# Mutating a minibinder against MutT

The target is a Bacillota protein annotated as DNA mismatch repair protein MutT, possibly a single domain of it.

Target sequence: MVEYTICFLKKGDKILLLNREKPQWMGAWNGVGGKIEHSETPLVGALREIKEETGIYLQDITYKGKITWTDGITNFGCMYAFIAELPESYPYVTPIKIAEGILDWKDLTWILHPQNVGIADLKYYLPKMLDESTNYEYIFTYKDSELIDMTSIPLVQTFTV

Starting binder, 63 residues: MSKSDESNDPNLLMMLFKMLLRRSKRRAERNGSSGAAPMTPKEAFELVDKALDDGDIDALLAL

Modelled complex:
């Protein structure tokens, strides 16, 4: 099973997103993050990716749940999601061109707008992560080459590392 | 730009995964019952993940 992290750095009503320079038909804004390395916990991996991609040093971030991709029999990938709350006055000016692409503060209203179709999966889970104290497993089920179900299951209180 | 940077983008992975599933389904439908079964979601996910790790998205798009 492939394991990823994603972190939404939040400053007021804005989230720091990365648009990786990809073929134009595939370009999309996403949270910072990446694959968990063999010896890492999800938390350690998320903090490493934040530092590598943004240069921002954080000591702790808030676990907000897990996204799981499955066919109903086997989980073939998952992503541990985190939120980092920064002060509204946090001095990080964007847009910033980095080797991976462009970092920019994006308004939550733009991110969650019904017509913003390039990040549809994010629209399913991000509102709950921002608004609810309960953490969920968000299960995306694929069958016969199609997404057939999206559901959220409350996670039992566990240690996050 | 590093090849590992592409493998770090789960949104790109999911976009390619969905694309590959649709292509595999359309190919299977054109071939009917005499053709190979469509790629499973697990197979497609793993193939995209490997292509991103190798930095060879063009080979994936050629499928």
């Amino acid at each position: 099973m492939v394991e990823y992290t994603i972190c939404f750095l939040k400053k007021g009503d804005k989230i720091l997103l990365l648009n990786r320079e990809k073929p134009q038909w595939m370009g999309a804004w996403n949270g910072v993050g990446g694959k968990i390395e063999h010896s890492e916990t999800p938390l350690v991996g998320a903090l490493r990716e934040i530092k590598e991609e943004t240069g921002i040093y954080l000591q702790d971030i808030t676990y907000k749940g897990k996204i799981t991709w499955t066919d109903g029999i086997t989980n073939f990938g998952c992503m541990y999601a985190f939120i980092a709350e920064l002060p509204e006055s946090y001095p990080y000016v964007t847009p910033i061109k980095i080797a991976e692409g462009i970092l920019d503060w994006k308004d939550l209203t733009w991110i969650l707008h019904p017509q913003n179709v390039g990040i549809a999966d994010l629209k399913y889970y991000l509102p709950k992560m921002l608004d609810e104290s309960t953490n969920y497993e968000y299960i995306f089920t694929y069958k016969d080459s199609e997404l057939i179900d999206m559901t959220s299951i409350p996670l039992v209180q566990t240690f996050t590392v | 730009m590093s090849k590992s940077d592409e493998s770090n983008d789960p949104n790109l992975l999911m976009m390619l995964f969905k694309m590959l599933l649709r292509r595999s389904k359309r190919r299977a439908e054109r071939n009917g019952s005499s053709g190979a079964a469509p790629m499973t979601p697990k197979e497609a996910f793993e193939l995209v993940d490997k292509a991103l790790d190798d930095g060879d998205i063009d080979a994936l798009l050629a499928l």

The target site combines hydrophobic and aromatic strand residues (V2, Y4, W69, F76, M79, Y142), a loop carrying K22 and W25, and polar residues such as R20, N30 and K35. The binder meets it mainly through helices 1 and 2. All structures here are predicted, and every binding outcome is computed from them rather than measured. Each trial mutates the working design, the best binder so far.

## Trial 1: D53N

Swap in D53N and the binder is predicted to bind much like the starting design. In helix 2, D53 forms a salt bridge with target K35, and asparagine replaces it with a hydrogen bond. A neutral polar partner apparently suffices, but the working design keeps D53.

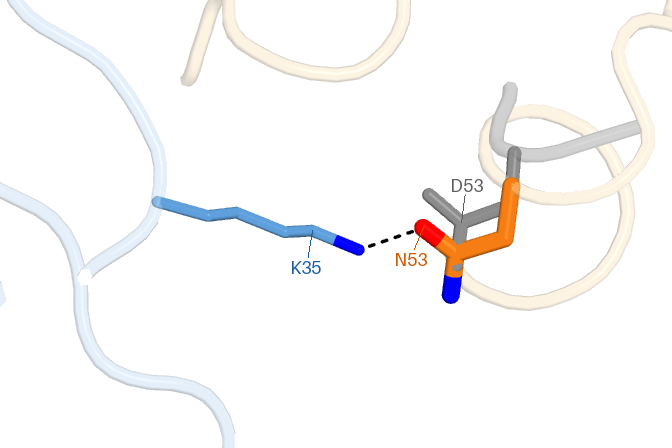
D53N beside target K35, with the old side chain gray, the new one orange and target residues blue. The close-ups each come from a single predicted structure, whose polar contacts are dashed; some don't hold up in repeat predictions, and the text doesn't count them.

## Trial 2: P10I

The predicted effect of P10I on affinity is beneficial. Proline, early in helix 1, rests against target Y4 and M79. Isoleucine keeps both, reaches target I6 and G33, and forms a backbone hydrogen bond with G33. Binder N11 also gains contacts with target L18, R20 and A28, while binder L16 loosens from target W25.

Unlike proline, isoleucine has a backbone NH to donate, so both hydrogen bonding and fuller packing may contribute. P10I is carried forward.

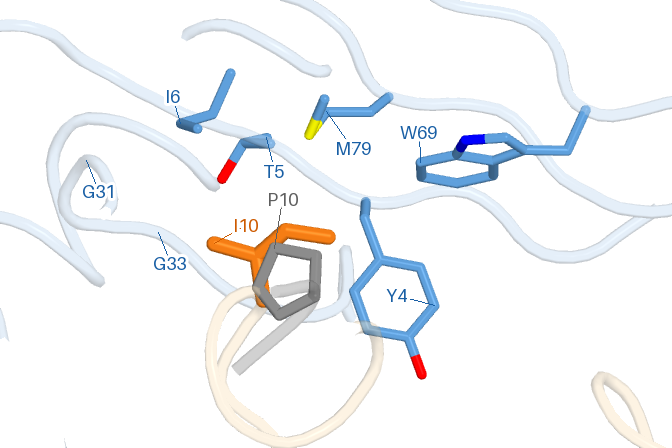
P10I among target Y4, I6, G33 and M79.

## Trial 3: D5E

D5E probably makes no difference to predicted binding. The backbone of this binder loop residue hydrogen-bonds to target R20, whereas glutamate finds no lasting partner. That bond seems to contribute little, and D5 stays.

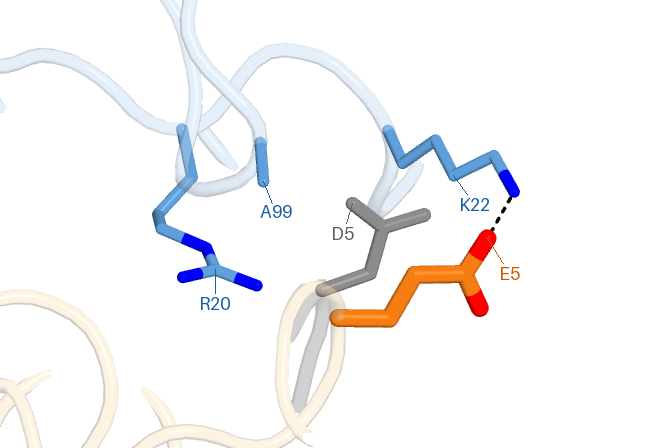
D5E near target R20, K22 and A99.

## Trial 4: S4W

Once S4W is made, the modelled interaction remains about as strong as before. The loop serine has no stable contact, while tryptophan lies against target K22. An added contact on a presumably mobile loop need not help, and the mutation is left out.

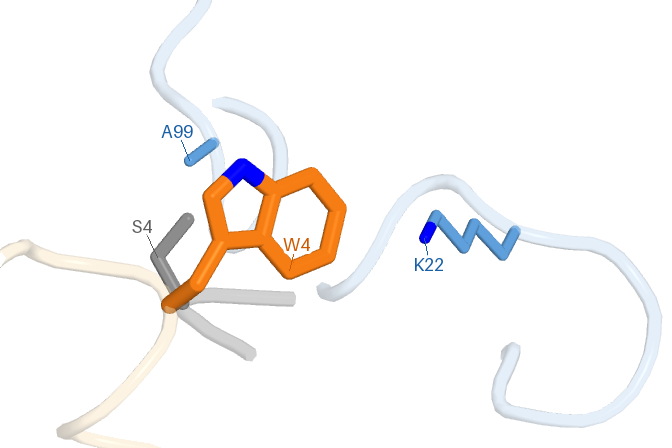
S4W near target K22 and A99.

## Trial 5: I10F

With I10F in place, the binder is predicted to fall far below the working design. Isoleucine fits among target Y4, I6, G33 and M79, but the phenylalanine variant cannot be placed reliably on the target. The rigid ring may suit this space poorly, though there are no trustworthy new contacts to confirm that.

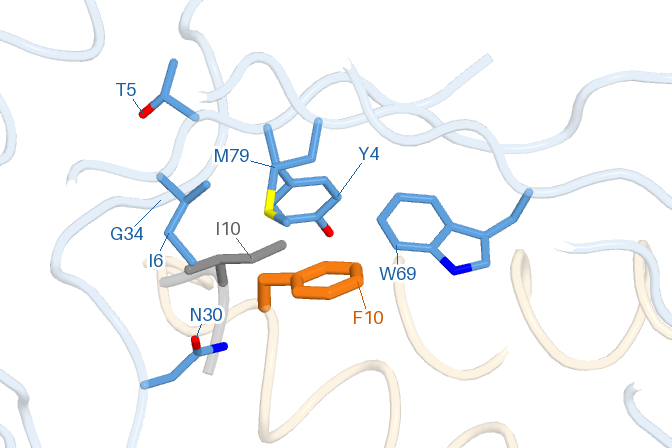
I10F with target Y4, I6, W69 and M79.

## Trial 6: L13Y

Swap in L13Y and the binder ends up much weaker in the prediction. Leucine in helix 1 sits against target Y4, and with tyrosine no dependable binding arrangement emerges. Perhaps the long phenolic side chain cannot be accommodated there.

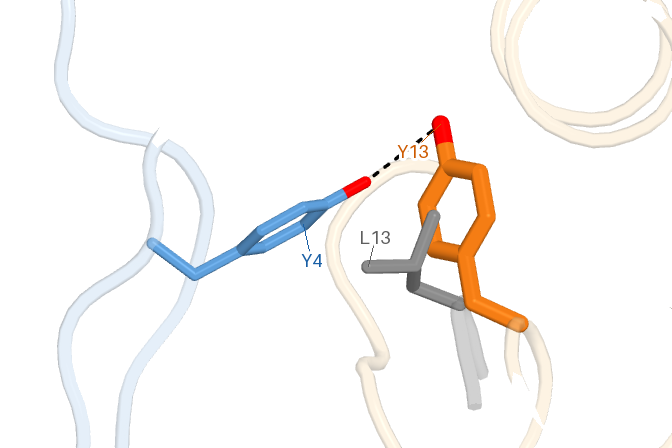
L13Y beside target Y4.

## Trial 7: L12F

The expected effect of L12F on affinity is detrimental. Leucine in helix 1 touches target R20, and phenylalanine adds target K22 and W25. However, backbone hydrogen bonds from binder N8 and I10 to target K35 and G33 disappear. These losses plausibly outweigh the extra packing, and L12 stays.

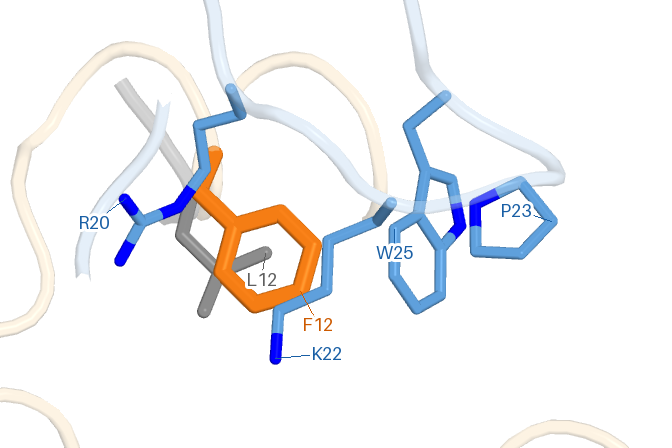
L12F with target R20, K22, P23 and W25.

## Trial 8: L16F

L16F probably leaves computed binding unchanged. This helix 1 leucine only grazes target W25, and phenylalanine holds no consistent contact, so there seems little to lose. The working design keeps L16.

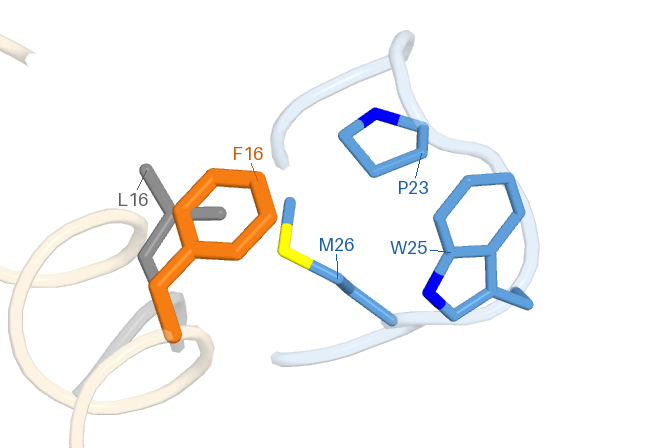
L16F near target P23, W25 and M26.

## Trial 9: F17I

Once F17I is made, the predicted interaction is severely undermined. F17 in helix 1 nestles against target F76 and Y142, while isoleucine leaves the binder's placement uncertain. A shorter, branched side chain likely cannot replace the broad ring against these aromatic partners.

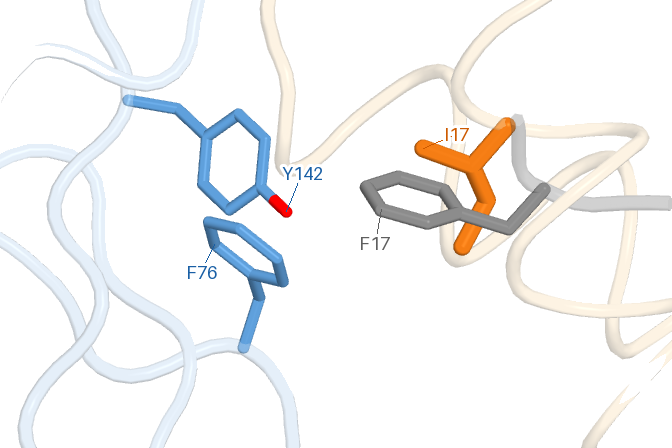
F17I beside target F76 and Y142.

## Trial 10: I10E

With I10E in place, the binder is expected to underperform the working design by a wide margin. Isoleucine's contacts with target Y4, I6 and M79 give way to a complex too uncertain to interpret. A likely cause is the cost of stripping water from a carboxylate in largely nonpolar surroundings.

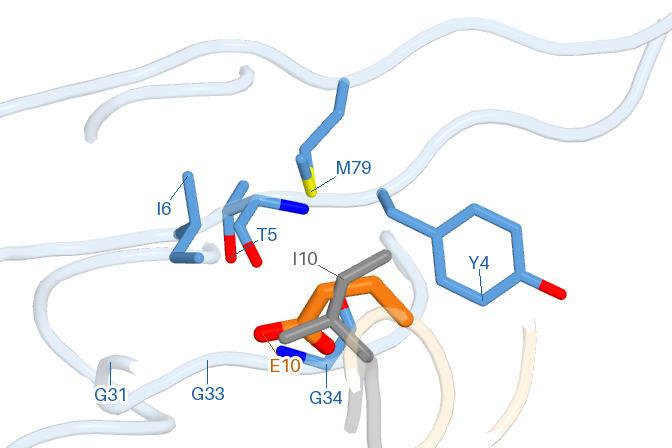
I10E among target Y4, I6, G33 and M79.

## Trial 11: L13I

Swap in L13I and the result is a weaker predicted binder. Both isomers touch target Y4, so that contact alone does not explain the loss. Elsewhere, binder F45 gains target Y4, while binder N11 and M15 lose packing against target R20 and M26. Branching nearer the backbone may nudge helix 1, and L13 stays.

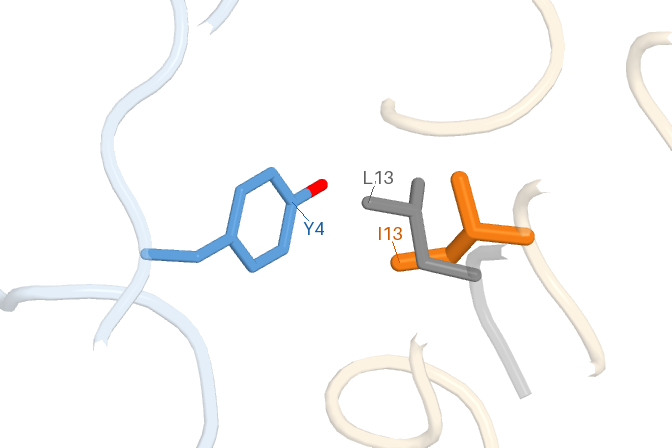
L13I beside target Y4.

## Trial 12: D53Y

The computed effect of D53Y on affinity is unfavorable. Tyrosine gives up the salt bridge to target K35 and finds no steady replacement. Binder E6 gains a salt bridge with target K22, but binder N8 and I10 lose their backbone bonds to the target. Since asparagine is tolerated, keeping a polar link to K35 may matter more than charge.

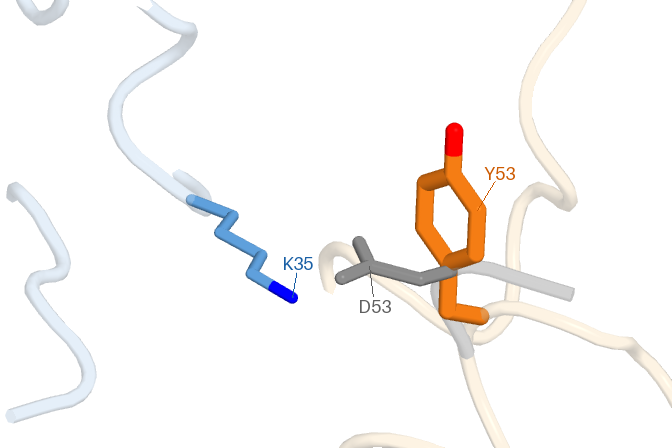
D53Y near target K35.

## Trial 13: N11D

N11D is predicted to improve binding greatly. Asparagine in helix 1 hydrogen-bonds to the backbone of target L18 and A28 and touches R20 and N30. Aspartate instead hydrogen-bonds to target N30, and the binder shifts. The backbone of binder S7 now bonds to target Y4, and binder N8 meets target G34.

There are apparent costs: binder D9 loses its salt bridge to target R20, binder N8 loses packing on target K35, and binder D5 approaches the like-charged target E100. The gain may therefore reflect the new seating as a whole more than any single bond. N11D joins P10I in the working design.

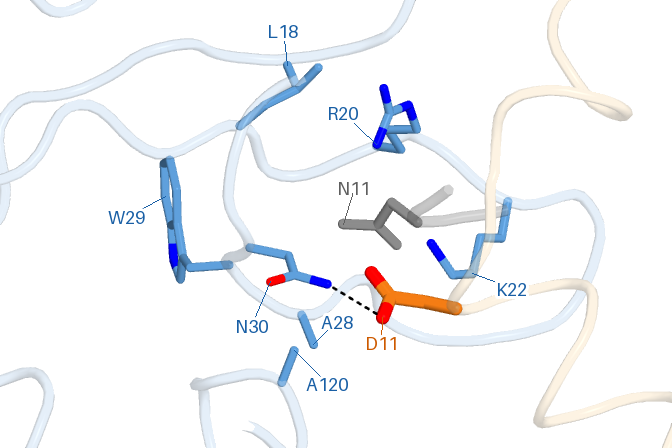
N11D with target L18, R20, A28 and N30.

## Trial 14: F45W

Once F45W is made, the modelled interaction is weakened. F45 in helix 2 lies against target V2, W69, F76 and G77. Tryptophan adds a hydrogen bond to the F76 backbone but loses V2, and binder S7 and N8 lose hydrogen bonds to the target. The larger ring may disturb the seating, and F45 stays.

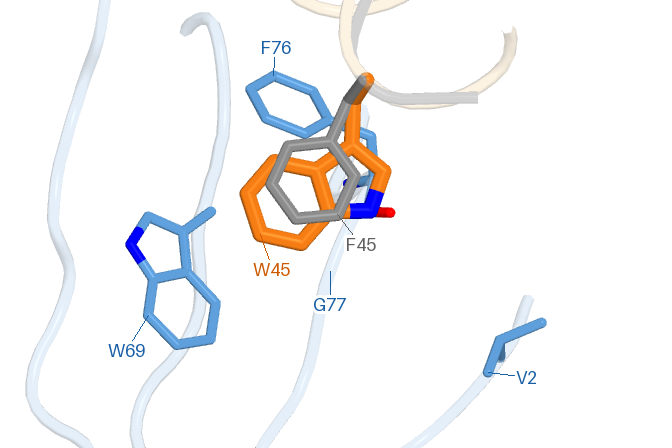
F45W among target V2, W69, F76 and G77.

## Trial 15: I10W

With I10W in place, the binder is predicted to trail the working design. In the shifted arrangement, both side chains touch target Y4, W69 and M79. Binder P41 gains target D71, but binder K25 and F45 lose target S145 and W69 respectively, suggesting that the bulk displaces other parts of the interface.

Tryptophan costs less than the smaller phenylalanine does before N11D, so size alone cannot explain both results. I10 stays.

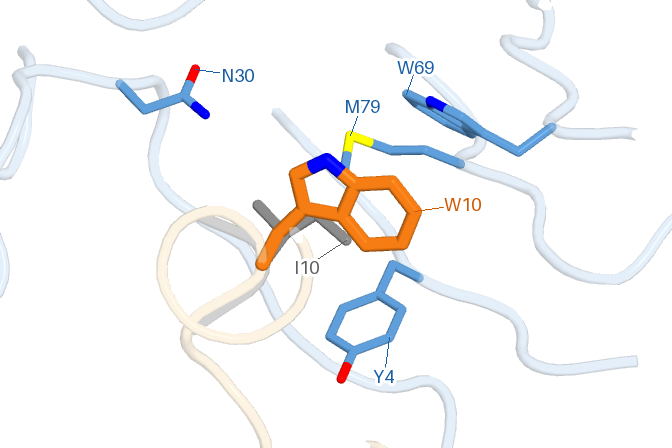
I10W with target Y4, N30, W69 and M79.

## Trial 16: L13H

Swap in L13H and predicted binding ends up level with the working design. Histidine trades leucine's packing against target Y4 for a hydrogen bond, while binder S7 loses its own bond to Y4. The exchanges may cancel, and L13 stays. Histidine is smaller than tyrosine and lacks isoleucine's early branch, which could explain its tolerance, though N11D is now present too.

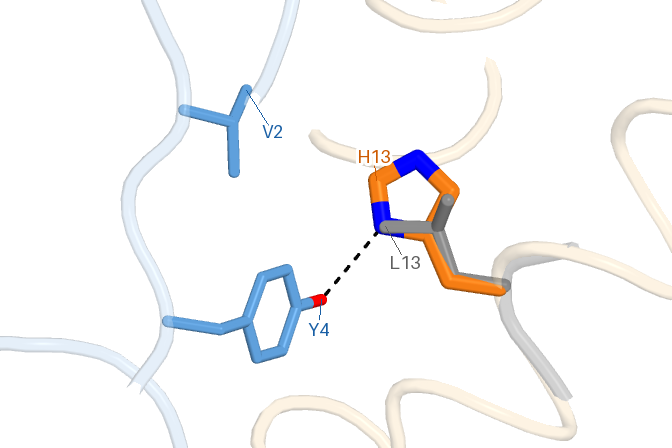
L13H near target V2 and Y4.

## Trial 17: S7A

No effect on affinity is expected from S7A. This binder loop position bonds to target Y4 through its backbone, as alanine also does. The hydroxyl seems dispensable, but without a gain S7 stays.

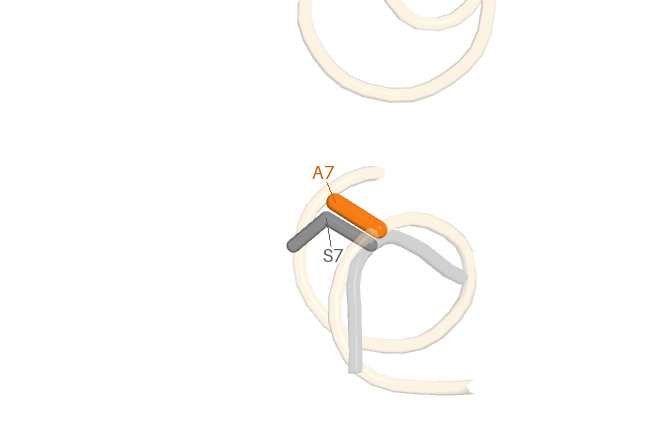
S7A, with no target residue close enough to draw.

## Trial 18: K25S

K25S probably makes no difference to modelled binding. Lysine in helix 1 leans on target S145, which serine only brushes. The contact appears minor, and the mutation is not kept.

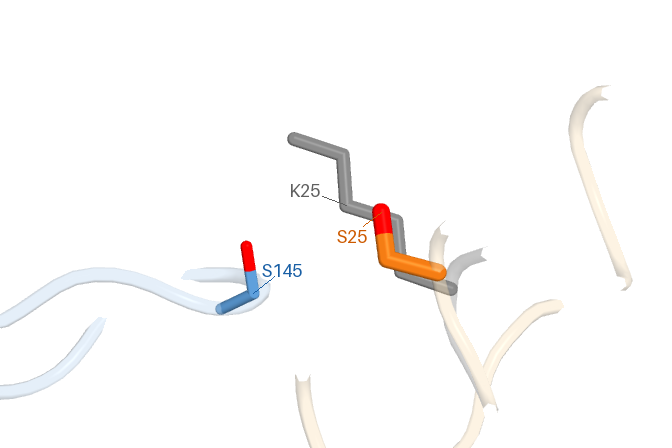
K25S near target S145.

## The final design

The best design carries P10I and N11D. It is predicted to bind far better than the start, with a confidently modelled interface.

Final sequence: MSKSDESNDIDLLMMLFKMLLRRSKRRAERNGSSGAAPMTPKEAFELVDKALDDGDIDALLAL

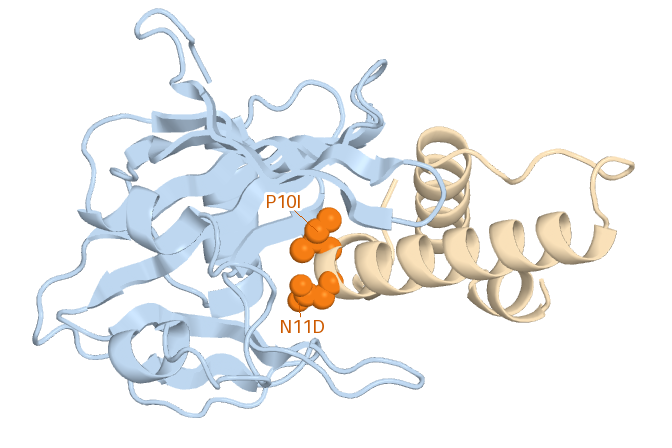
The final complex, with the target pale blue, the binder pale orange and the side chains changed by P10I and N11D as orange spheres.

## What this target wants from a binder

The predictions favor a closely fitted helix 1. At binder position 10 they prefer isoleucine, against target Y4, W69 and M79, over proline, aromatic rings or glutamate. At position 11 they prefer aspartate, bonded to target N30, over asparagine. Position 12 does better with leucine than phenylalanine, and position 13 accepts leucine or histidine beside target Y4, while tyrosine and isoleucine are disfavored.

Phenylalanine is favored at binder positions 17 and 45, against the target's aromatic strand surface. Position 53 suits a short polar partner for target K35, either aspartate or asparagine. The mutations tried at binder positions 4, 5, 7, 16 and 25 offer no predicted gain.

The predictions argue against removing the ring at position 17, and against adding bulk that gains a local contact while disrupting packing or backbone hydrogen bonds elsewhere.